Student: How does an antibody grip a surface where greasy side chains lie among amides, hydroxyls and positive charges? The target is large ribosomal subunit protein uL6.

Its sequence: MAYKASSIIRGMIEGVTNGFIKELNIVGVGYKAAVAGKNLNLALGFSHPVNLPIPTGITVETPKPTIIIIKGIDKEQVGQFAALIRSYKMPEPYLGKGILYKDEKIIRKAGKAAGK

The starting Fv: VH: QVQLQQSGPELVRPGASVKMSCKASGYTSTDYLMHWVKQRPGQALEWIGMIIFGEATPTLNQKFRGKATLNVDKSSNTAYMQLSSLTSEDSAVYYCARRGPGLKYWGQGTTLTVSS VL: DIQMTQSPASLSASVGETVTITCRASENIYNLLTWYQQKQGKSPQLLVYNADDLAEGVPSRFSGSGSGTQFSLKINSLQPEDFGGYFCQHNFFSSSTFGGGTKLEVK

Folding the sequences together gives this model.
Amino acid sequence: MAYKASSIIRGMIEGVTNGFIKELNIVGVGYKAAVAGKNLNLALGFSHPVNLPIPTGITVETPKPTIIIIKGIDKEQVGQFAALIRSYKMPEPYLGKGILYKDEKIIRKAGKAAGK
Amino acid sequence: QVQLQQSGPELVRPGASVKMSCKASGYTSTDYLMHWVKQRPGQALEWIGMIIFGEATPTLNQKFRGKATLNVDKSSNTAYMQLSSLTSEDSAVYYCARRGPGLKYWGQGTTLTVSS
Amino acid sequence: DIQMTQSPASLSASVGETVTITCRASENIYNLLTWYQQKQGKSPQLLVYNADDLAEGVPSRFSGSGSGTQFSLKINSLQPEDFGGYFCQHNFFSSSTFGGGTKLEVK
């Protein structure tokens, strides 16, 4: 209890002073993101754009249509929202398309092309 | 092709704890959302929580705080759920599922029977 | 928490009929609604996501519609393999709610 509560309090203090940030990159022709009001809109080749409400305590910026920056004072919330966004288009191992964390490496299998 | 293999059925006494597993194979993205779902016989699905596989960050349904604990082992690509202080109300089938836009990949379920 | 009210709870129909199942959300969920099929003794299978996008391999006789608080799943010309359970789900960020389910039984 005390250890867990202390860790949570430290994370909140760090968030207020420094902020927690996750950056996502979108790879794929025609795939893009834009912030519109309190929503994040994702064009990912579905029938309609995905319209995600931005949670309280989260700030989202799209400096380019292929870059999503998620900020907040709560590290767990920032990570969870980033993972949610990424889940709408997980990276494809052979084509490299999808929504990736900034430092994420895509594992590409050389044999896939031969089996096509 | 992503496959989720869950551990086998469990028969336990009230008051005990049980730990069940969900091993992912086929596609090895390191950061995805694994969900856990409960279904009692003849009843609706009930969401237990989720965990970010790569960062091991859990979120629980409030109803399952103190009941369920979610963990992952990245090296074996396996998610775990522990249920504690078991009662007959915990007898159910438990599923793991991997999120895309919805829950696209499901394990086969683990049947838990709590019997005195 | 968002409540999902699914109706009807059970439905009897014959092969070849068209049926509609509905879900109502307690507040605006945009198009963030998912439909699943679950046959007895089996895991749920994804049918529709984002309210009206068919999952890979799902027959075109299935269709989803709706936005906001009112959603429907329509099954045209029922086939024998379509009988079973159906569930809707709202799943966003740190919360998820399933509807109560619909049993679709052969008449």
């Amino acid at each position: 209890m005390a250890y867990k509560a202390s860790s949570i309090i430290r994370g909140m203090i760090e968030g207020v002073t420094n902020g927690f940030i996750k950056e996502l990159n979108i790879v794929g022709v025609g795939y893009k993101a834009a912030v519109a009001g309190k929503n994040l809109n994702l064009a990912l080749g579905f029938s309609h754009p995905v319209n995600l409400p931005i949670p309280t305590g989260i700030t989202v910026e799209t400096p380019k249509p292929t870059i999503i920056i998620i900020k907040g004072i709560d590290k767990e919330q920032v990570g969870q929202f980033a993972a949610l966004i990424r889940s709408y288009k997980m990276p494809e191992p052979y084509l490299g398309k999808g929504i990736l964390y900034k430092d994420e490496k895509i594992i590409r299998k050389a044999g896939k092309a031969a089996g096509k | 092709q992503v496959q989720l293999q869950q551990s086998g059925p469990e028969l336990v006494r009230p008051g005990a704890s049980v730990k069940m597993s969900c091993k992912a194979s086929g596609y090895t993205s390191t950061d995805y959302l694994m969900h856990w779902v409960k279904q009692r016989p003849g009843q609706a699905l009930e969401w237990i929580g989720m965990i970010i596989f790569g960062e091991a960050t859990p979120t629980l349904n409030q109803k399952f705080r103190g009941k369920a604990t979610l963990n992952v082992d990245k090296s074996s690509n396996t998610a775990y759920m522990q249920l504690s202080s078991l009662t007959s109300e915990d007898s159910a089938v438990y599923y793991c599922a991997r999120r895309g836009p919805g829950l696209k990949y499901w394990g086969q379920g683990t049947t838990l029977t709590v019997s005195s | 928490d968002i409540q999902m009210t699914q109706s009807p709870a059970s439905l009897s129909a014959s092969v070849g009929e068209t049926v509609t199942i509905t879900c109502r959300a307690s507040e605006n969920i945009y198009n963030l609604l998912t439909w699943y099929q679950q046959k007895q003794g089996k895991s749920p299978q994804l049918l529709v996501y984002n309210a009206d996008d068919l999952a890979e391999g799902v027959p075109s006789r299935f269709s989803g519609s709706g936005s906001g608080t009112q959603f429907s799943l329509k099954i045209n010309s029922l086939q024998p393999e379509d009988f079973g359970g159906y569930f809707c789900q709202h799943n966003f960020f740190s919360s998820s709610t399933f509807g109560g389910g619909t049993k679709l039984e052969v008449k």

Tutor: It has to cover the nonpolar patches while giving buried polar groups new partners in place of water. All structures and outcomes here are predictions, untested by experiment. Numbering is sequential along each chain. Binder residues carry HC or LC, for heavy or light chain; the rest are the target's.

Student: The first variant has F to Y at LC position 93, where phenylalanine rests against P55, Q77, Q80 and F81. What is the expected affinity change?

Tutor: None to speak of, so the start remains the running best. Tyrosine keeps those contacts, reaches L84 and hydrogen-bonds to Q77, but LC F92 leaves L52, perhaps offsetting the gain.

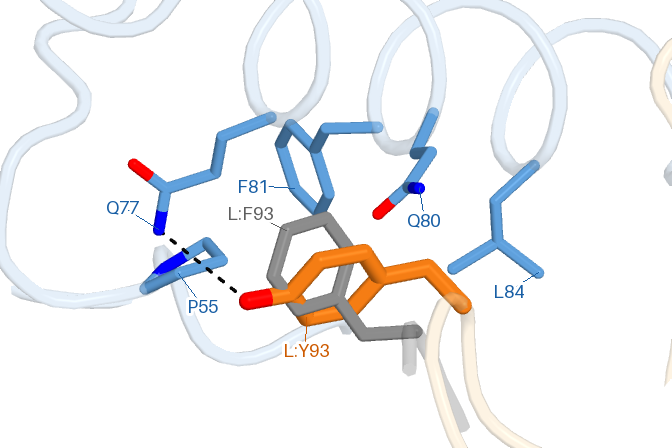
F to Y at LC 93 near P55, Q77 and F81, with the old side chain gray, the new orange and target residues blue. Here and below, any dashes link polar atoms that lie close in one sampled model; a bond that most other predictions lack is treated as absent in the text.

Student: Take L to K at HC 33, P to Q at HC 101 and L to I at LC 32. The originals touch, respectively, A83, the F46/Y88 pair and L52. By your best estimate, does this strengthen, weaken or preserve binding?

Tutor: It weakens it greatly, by this estimate. No reliable binding geometry emerges. Placing lysine's charge against nonpolar A83 could be costly, but the substitutions aren't separated.

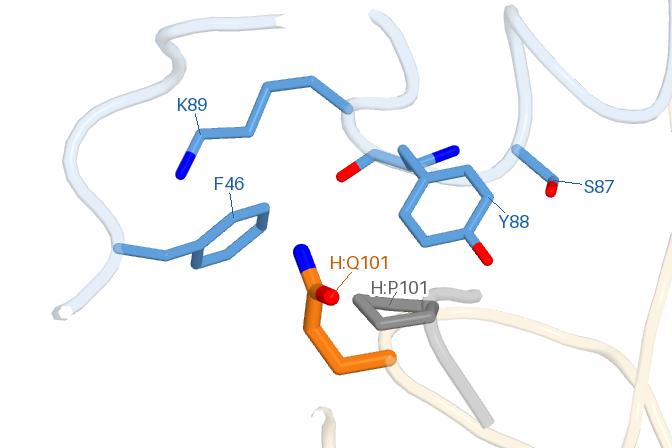
P to Q at HC 101, overlaid on the earlier pose near F46 and Y88.

Student: The backbone of HC G100 hydrogen-bonds to S87. Does G to S at that position compromise recognition?

Tutor: No, predicted recognition improves, and this becomes the running best. Serine only grazes S87 and M90, and the hydrogen bond disappears, as does one from HC Y27 to P91. The contacts don't explain the gain.

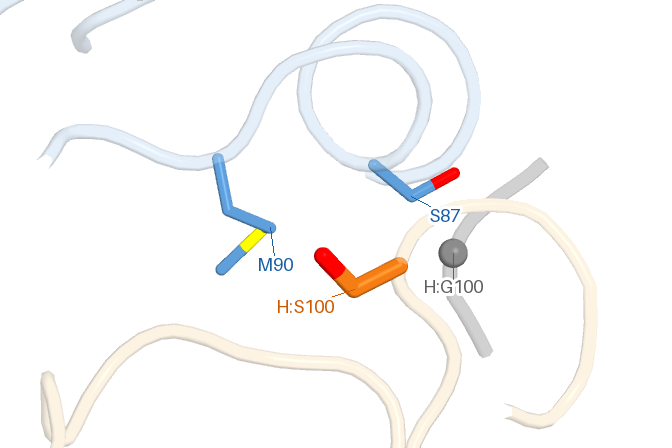
G to S at HC 100, beside S87 and M90.

Student: What affinity change is expected from I to Y at HC 52, S to E at HC 100 and P to G at HC 101? Isoleucine contacts Q80 and A83, serine grazes S87 and M90, and proline meets Y88.

Tutor: A decrease. Yet tyrosine adds G79 and a hydrogen bond to Y101, glutamate meets M90, and glycine bonds backbone to backbone with S87. A floppier loop or a partly buried charge might outweigh these additions.

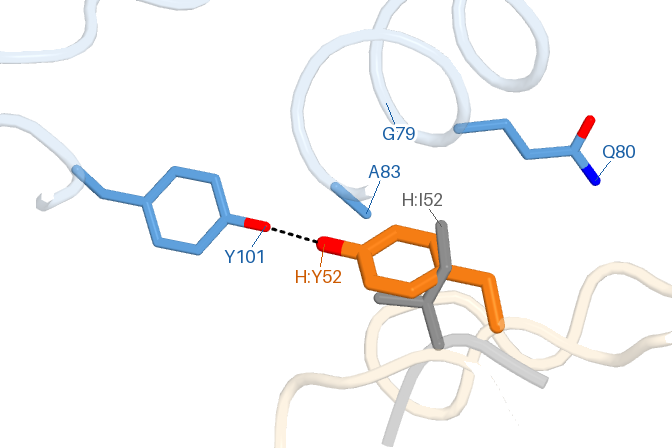
I to Y at HC 52, with G79, Q80, A83 and Y101.

Student: Consider L to I at HC 33, I to L at HC 52 and R to S at HC 99. The first two touch A83, the second also Q80; arginine lies against L84 and hydrogen-bonds to S87 and Y88. Your estimate for binding?

Tutor: Much weaker, as modelled. Both new aliphatic residues still reach A83, but serine makes no lasting contact. Losing arginine's reach and hydrogen bonds is the likeliest cause, though it isn't isolated.

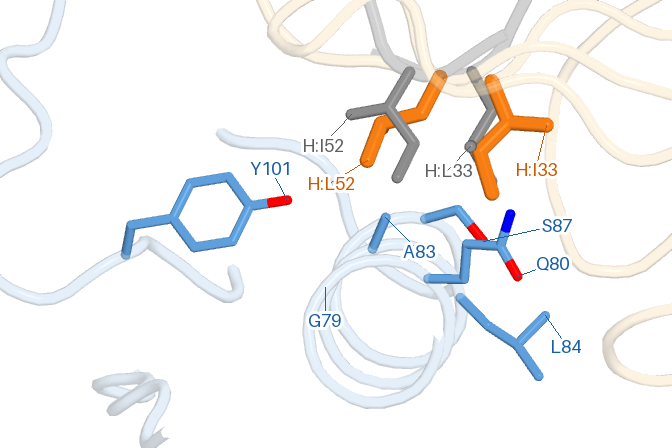
I to L at HC 52 and L to I at HC 33, near Q80, A83 and L84.

Student: Do T to I at HC 30, N to Y at LC 50 and D to M at LC 53 compromise recognition? Threonine has no stable contact, asparagine brushes F46, V50 and Y88, and aspartate touches F46 and hydrogen-bonds to S47.

Tutor: Yes, severely, in the prediction, which cannot place the antibody reliably. Methionine cannot reproduce aspartate's hydrogen bonds, and tyrosine may crowd its neighbours.

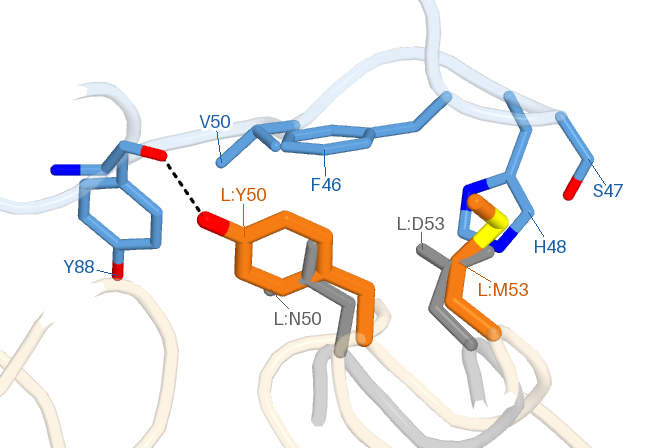
N to Y at LC 50 and D to M at LC 53, near F46, S47 and Y88.

Student: Next come I to L at HC 52, P to G at HC 58 and F to Y at LC 93. Isoleucine contacts Q80 and A83, proline skims Q80, and phenylalanine meets P55, Q77, Q80 and F81. What is the expected affinity change?

Tutor: An increase, so all three join the running best. Leucine adds G79, glycine still skims Q80, and tyrosine gains L84 and the Q77 hydrogen bond. HC M50 now touches Q80, HC T57 hydrogen-bonds to it, and HC D31 bonds to Y101. Since tyrosine alone was neutral, the HC substitutions may help by letting their loop settle.

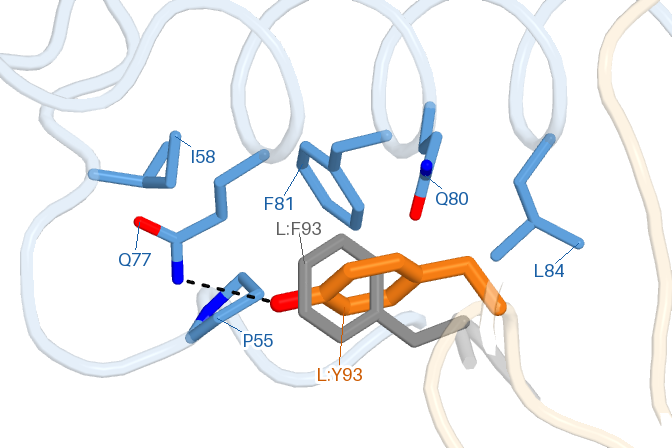
F to Y at LC 93, among P55, Q77, Q80, F81 and L84.

Student: Would M to E at HC 50, E to W at HC 55 and F to W at LC 92 strengthen, weaken or preserve binding? Methionine touches Q80, glutamate forms a salt bridge with K22, and phenylalanine covers P53, P55, F81 and L84.

Tutor: Weaken it sharply, by this estimate. HC E50 hardly reaches Q80, HC W55 lies against K22 and K75 without pairing charges, and LC W92 retains only P53. The lost salt bridge and poorer nonpolar fit probably both matter.

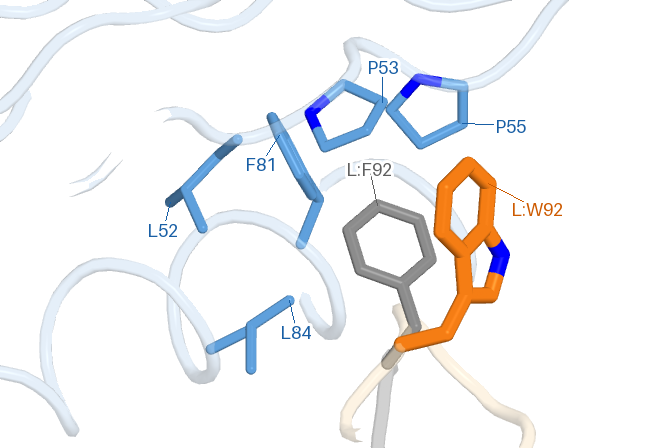
F to W at LC 92, with P53, P55, F81 and L84.

Student: Does recognition suffer with Y to P at HC 27, Y to N at LC 30 and Y to S at LC 93? The first tyrosine touches P93; the second N39, N51 and P53; the third Q77 and the patch around F81.

Tutor: Yes, predicted recognition declines. Asparagine hydrogen-bonds to N51's backbone, but proline and serine hold nothing steadily, and LC F92 loses P55, F81 and L84. The neighbouring LC rings may normally support each other.

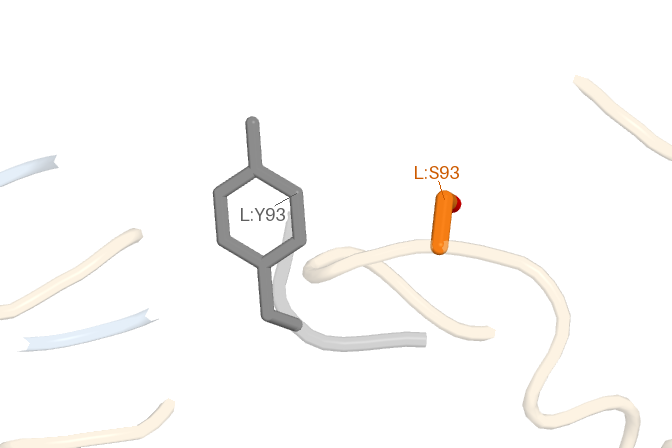
Y to S at LC 93, with the old binder overlaid on the new pose.

Student: What should happen to affinity with T to S at HC 30, L to F at HC 33 and E to L at HC 55? Threonine contacts I107, leucine touches A83 and L84, and glutamate pairs with K22.

Tutor: A large predicted decrease, with no dependable pose. Leucine cannot form the salt bridge, and phenylalanine may be too bulky against the target helix; either could contribute.

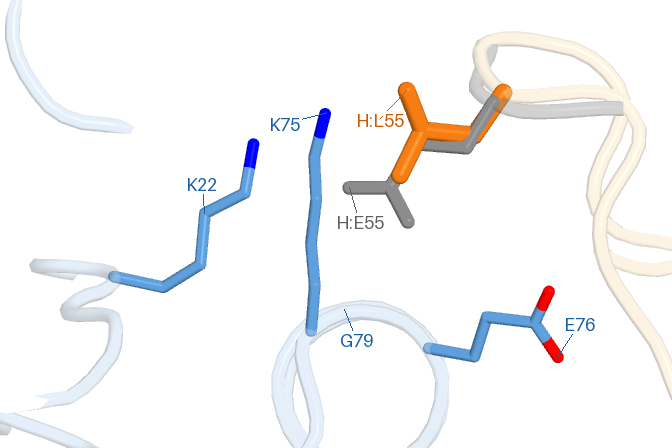
E to L at HC 55, overlaid on the earlier pose near K22 and K75.

Student: LC D53 rests against F46 and S47, hydrogen-bonding to the latter's backbone and side chain. What is your binding estimate for D to Q there?

Tutor: Weaker, as computed. Glutamine keeps F46 and the side-chain bond but loses the backbone bond, while LC Y93 loses L84 and its bond to Q77. The shorter, charged aspartate seems to fit this target loop better.

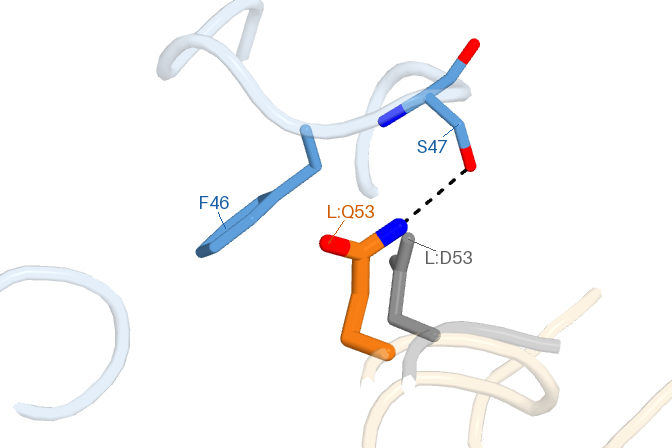
D to Q at LC 53, beside F46 and S47.

Student: Do P to S at HC 101, L to T at LC 32 and Y to N at LC 49 compromise recognition? The originals contact Y88, L52 and F46, respectively.

Tutor: Yes, according to the prediction. Serine gains a backbone bond with S87, but threonine only brushes L52 and its surroundings, asparagine leaves F46, and LC F92 loses much of its packing. Small polar groups probably cover these greasy residues poorly.

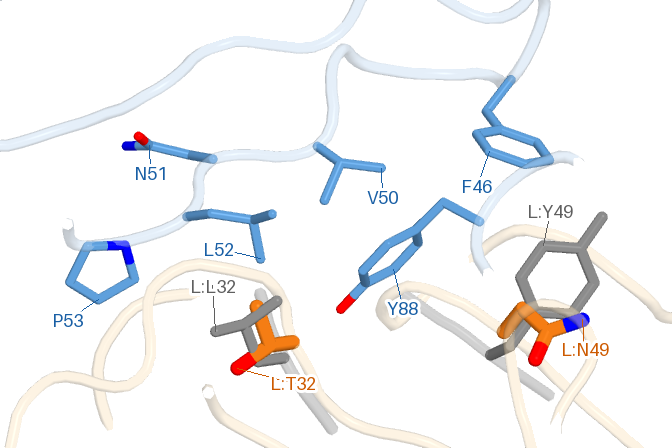
L to T at LC 32 and Y to N at LC 49, near F46, L52 and Y88.

Student: And the expected affinity change for L to K alone at LC 32, where leucine meets the target's L52?

Tutor: A large decrease, and no convincing complex forms. Lysine presumably brings an unpaired charge to a spot that favors hydrocarbon.

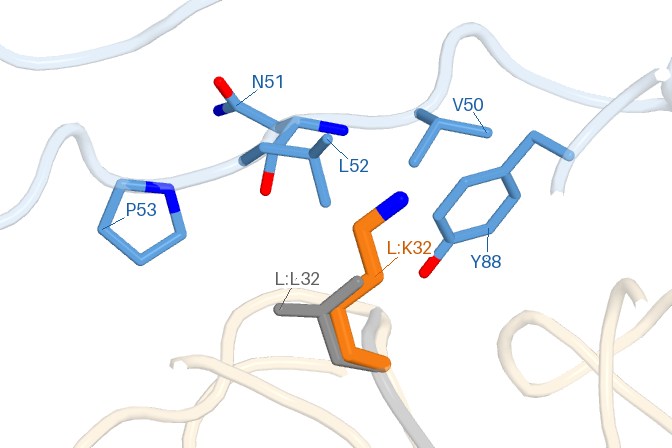
L to K at LC 32, overlaid on the earlier pose near V50, L52 and Y88.

Student: How would you estimate binding with Y to G at HC 32, E to Q at HC 55 and Y to N at LC 93? In order, the originals graze M90, pair with K22, and cover the F81 patch while bonding to Q77.

Tutor: Far weaker, by this estimate. The placement is too uncertain to read contacts, but removing both a charge pair and a well-packed ring is a plausible cause.

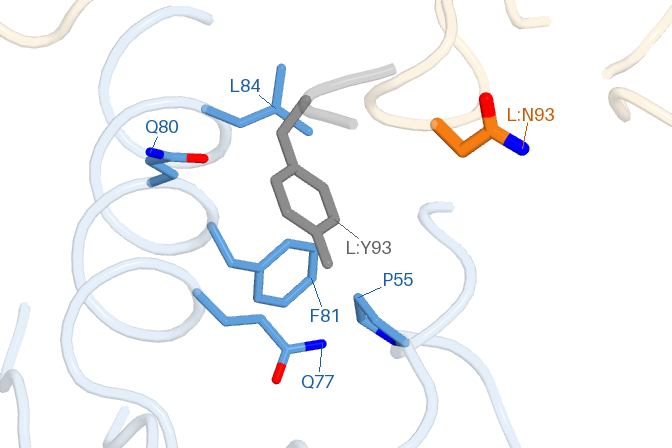
Y to N at LC 93, overlaid on the earlier pose near P55, Q77 and F81.

Student: Do T to S at HC 57, P to R at HC 101 and S to N at LC 94 compromise recognition? Threonine touches E76 and hydrogen-bonds to Q80, proline meets Y88, and serine has no regular partner.

Tutor: No, predicted recognition improves, and all three enter the running best. HC S57 keeps threonine's contacts and LC N94 stays unengaged. HC R101 lies against F46 and Y88 and bonds backbone to backbone with S87. That may outweigh the like charge of nearby K89, though arginine's share isn't isolated.

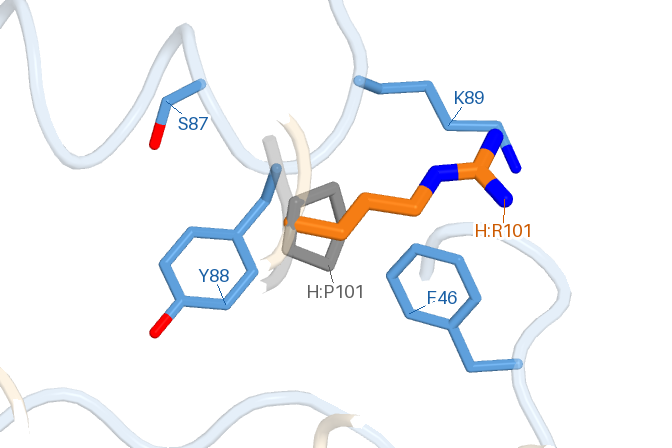
P to R at HC 101, with F46, S87, Y88 and K89.

Student: What affinity change is expected for E to Q at HC 55, N to Y at LC 31 and Y to F at LC 93? Glutamate pairs with K22, asparagine hydrogen-bonds to P49's backbone, and tyrosine bonds to Q77 from the F81 patch.

Tutor: A large decrease. Glutamine merely brushes K22, LC Y31 trades the P49 bond for contact with H48, and phenylalanine keeps its packing without the Q77 bond. LC L32 also leaves L52. Since the two rings were earlier about equal at LC 93, I suspect the other substitutions.

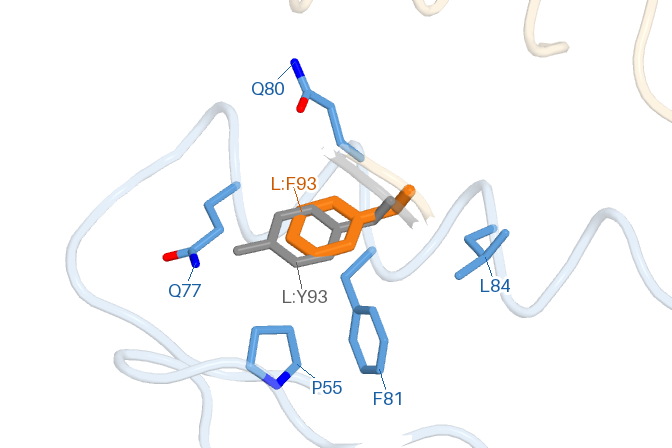
Y to F at LC 93, with P55, Q77, Q80, F81 and L84.

Student: Which design is best overall?

Tutor: The one with L52, S57, G58, S100 and R101 in HC, and Y93 and N94 in LC. It is predicted to be far better than the start, with a confidently modelled interface.

Its sequence: VH: QVQLQQSGPELVRPGASVKMSCKASGYTSTDYLMHWVKQRPGQALEWIGMILFGEASGTLNQKFRGKATLNVDKSSNTAYMQLSSLTSEDSAVYYCARRSRGLKYWGQGTTLTVSS VL: DIQMTQSPASLSASVGETVTITCRASENIYNLLTWYQQKQGKSPQLLVYNADDLAEGVPSRFSGSGSGTQFSLKINSLQPEDFGGYFCQHNFYNSSTFGGGTKLEVK

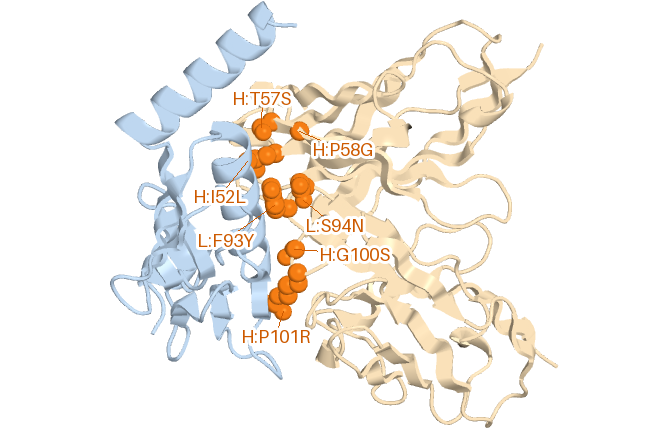
The final complex, target pale blue and binder pale orange, with side chains that differ from the start as orange spheres.

Student: So what does this target want from a binder?

Tutor: The predictions favor phenylalanine at LC 92 and tyrosine or phenylalanine at LC 93 over P55, F81 and L84, with leucine at LC 32 against L52 and aliphatic residues at HC 33 and 52 against A83. Around these, they favor well-matched polar partners: LC D53 for S47, HC E55 for K22, HC R99 for S87 and Y88, and hydroxyls at HC 57 and 59 for Q80. Serine suits HC 100, and arginine at HC 101 can span F46 and Y88.

They argue most directly against lysine at LC 32 and glutamine at LC 53. With less certainty, because those substitutions came in groups, they also discourage shrinking LC Y93 or HC R99, enlarging LC F92, or removing the negative charge at HC 55.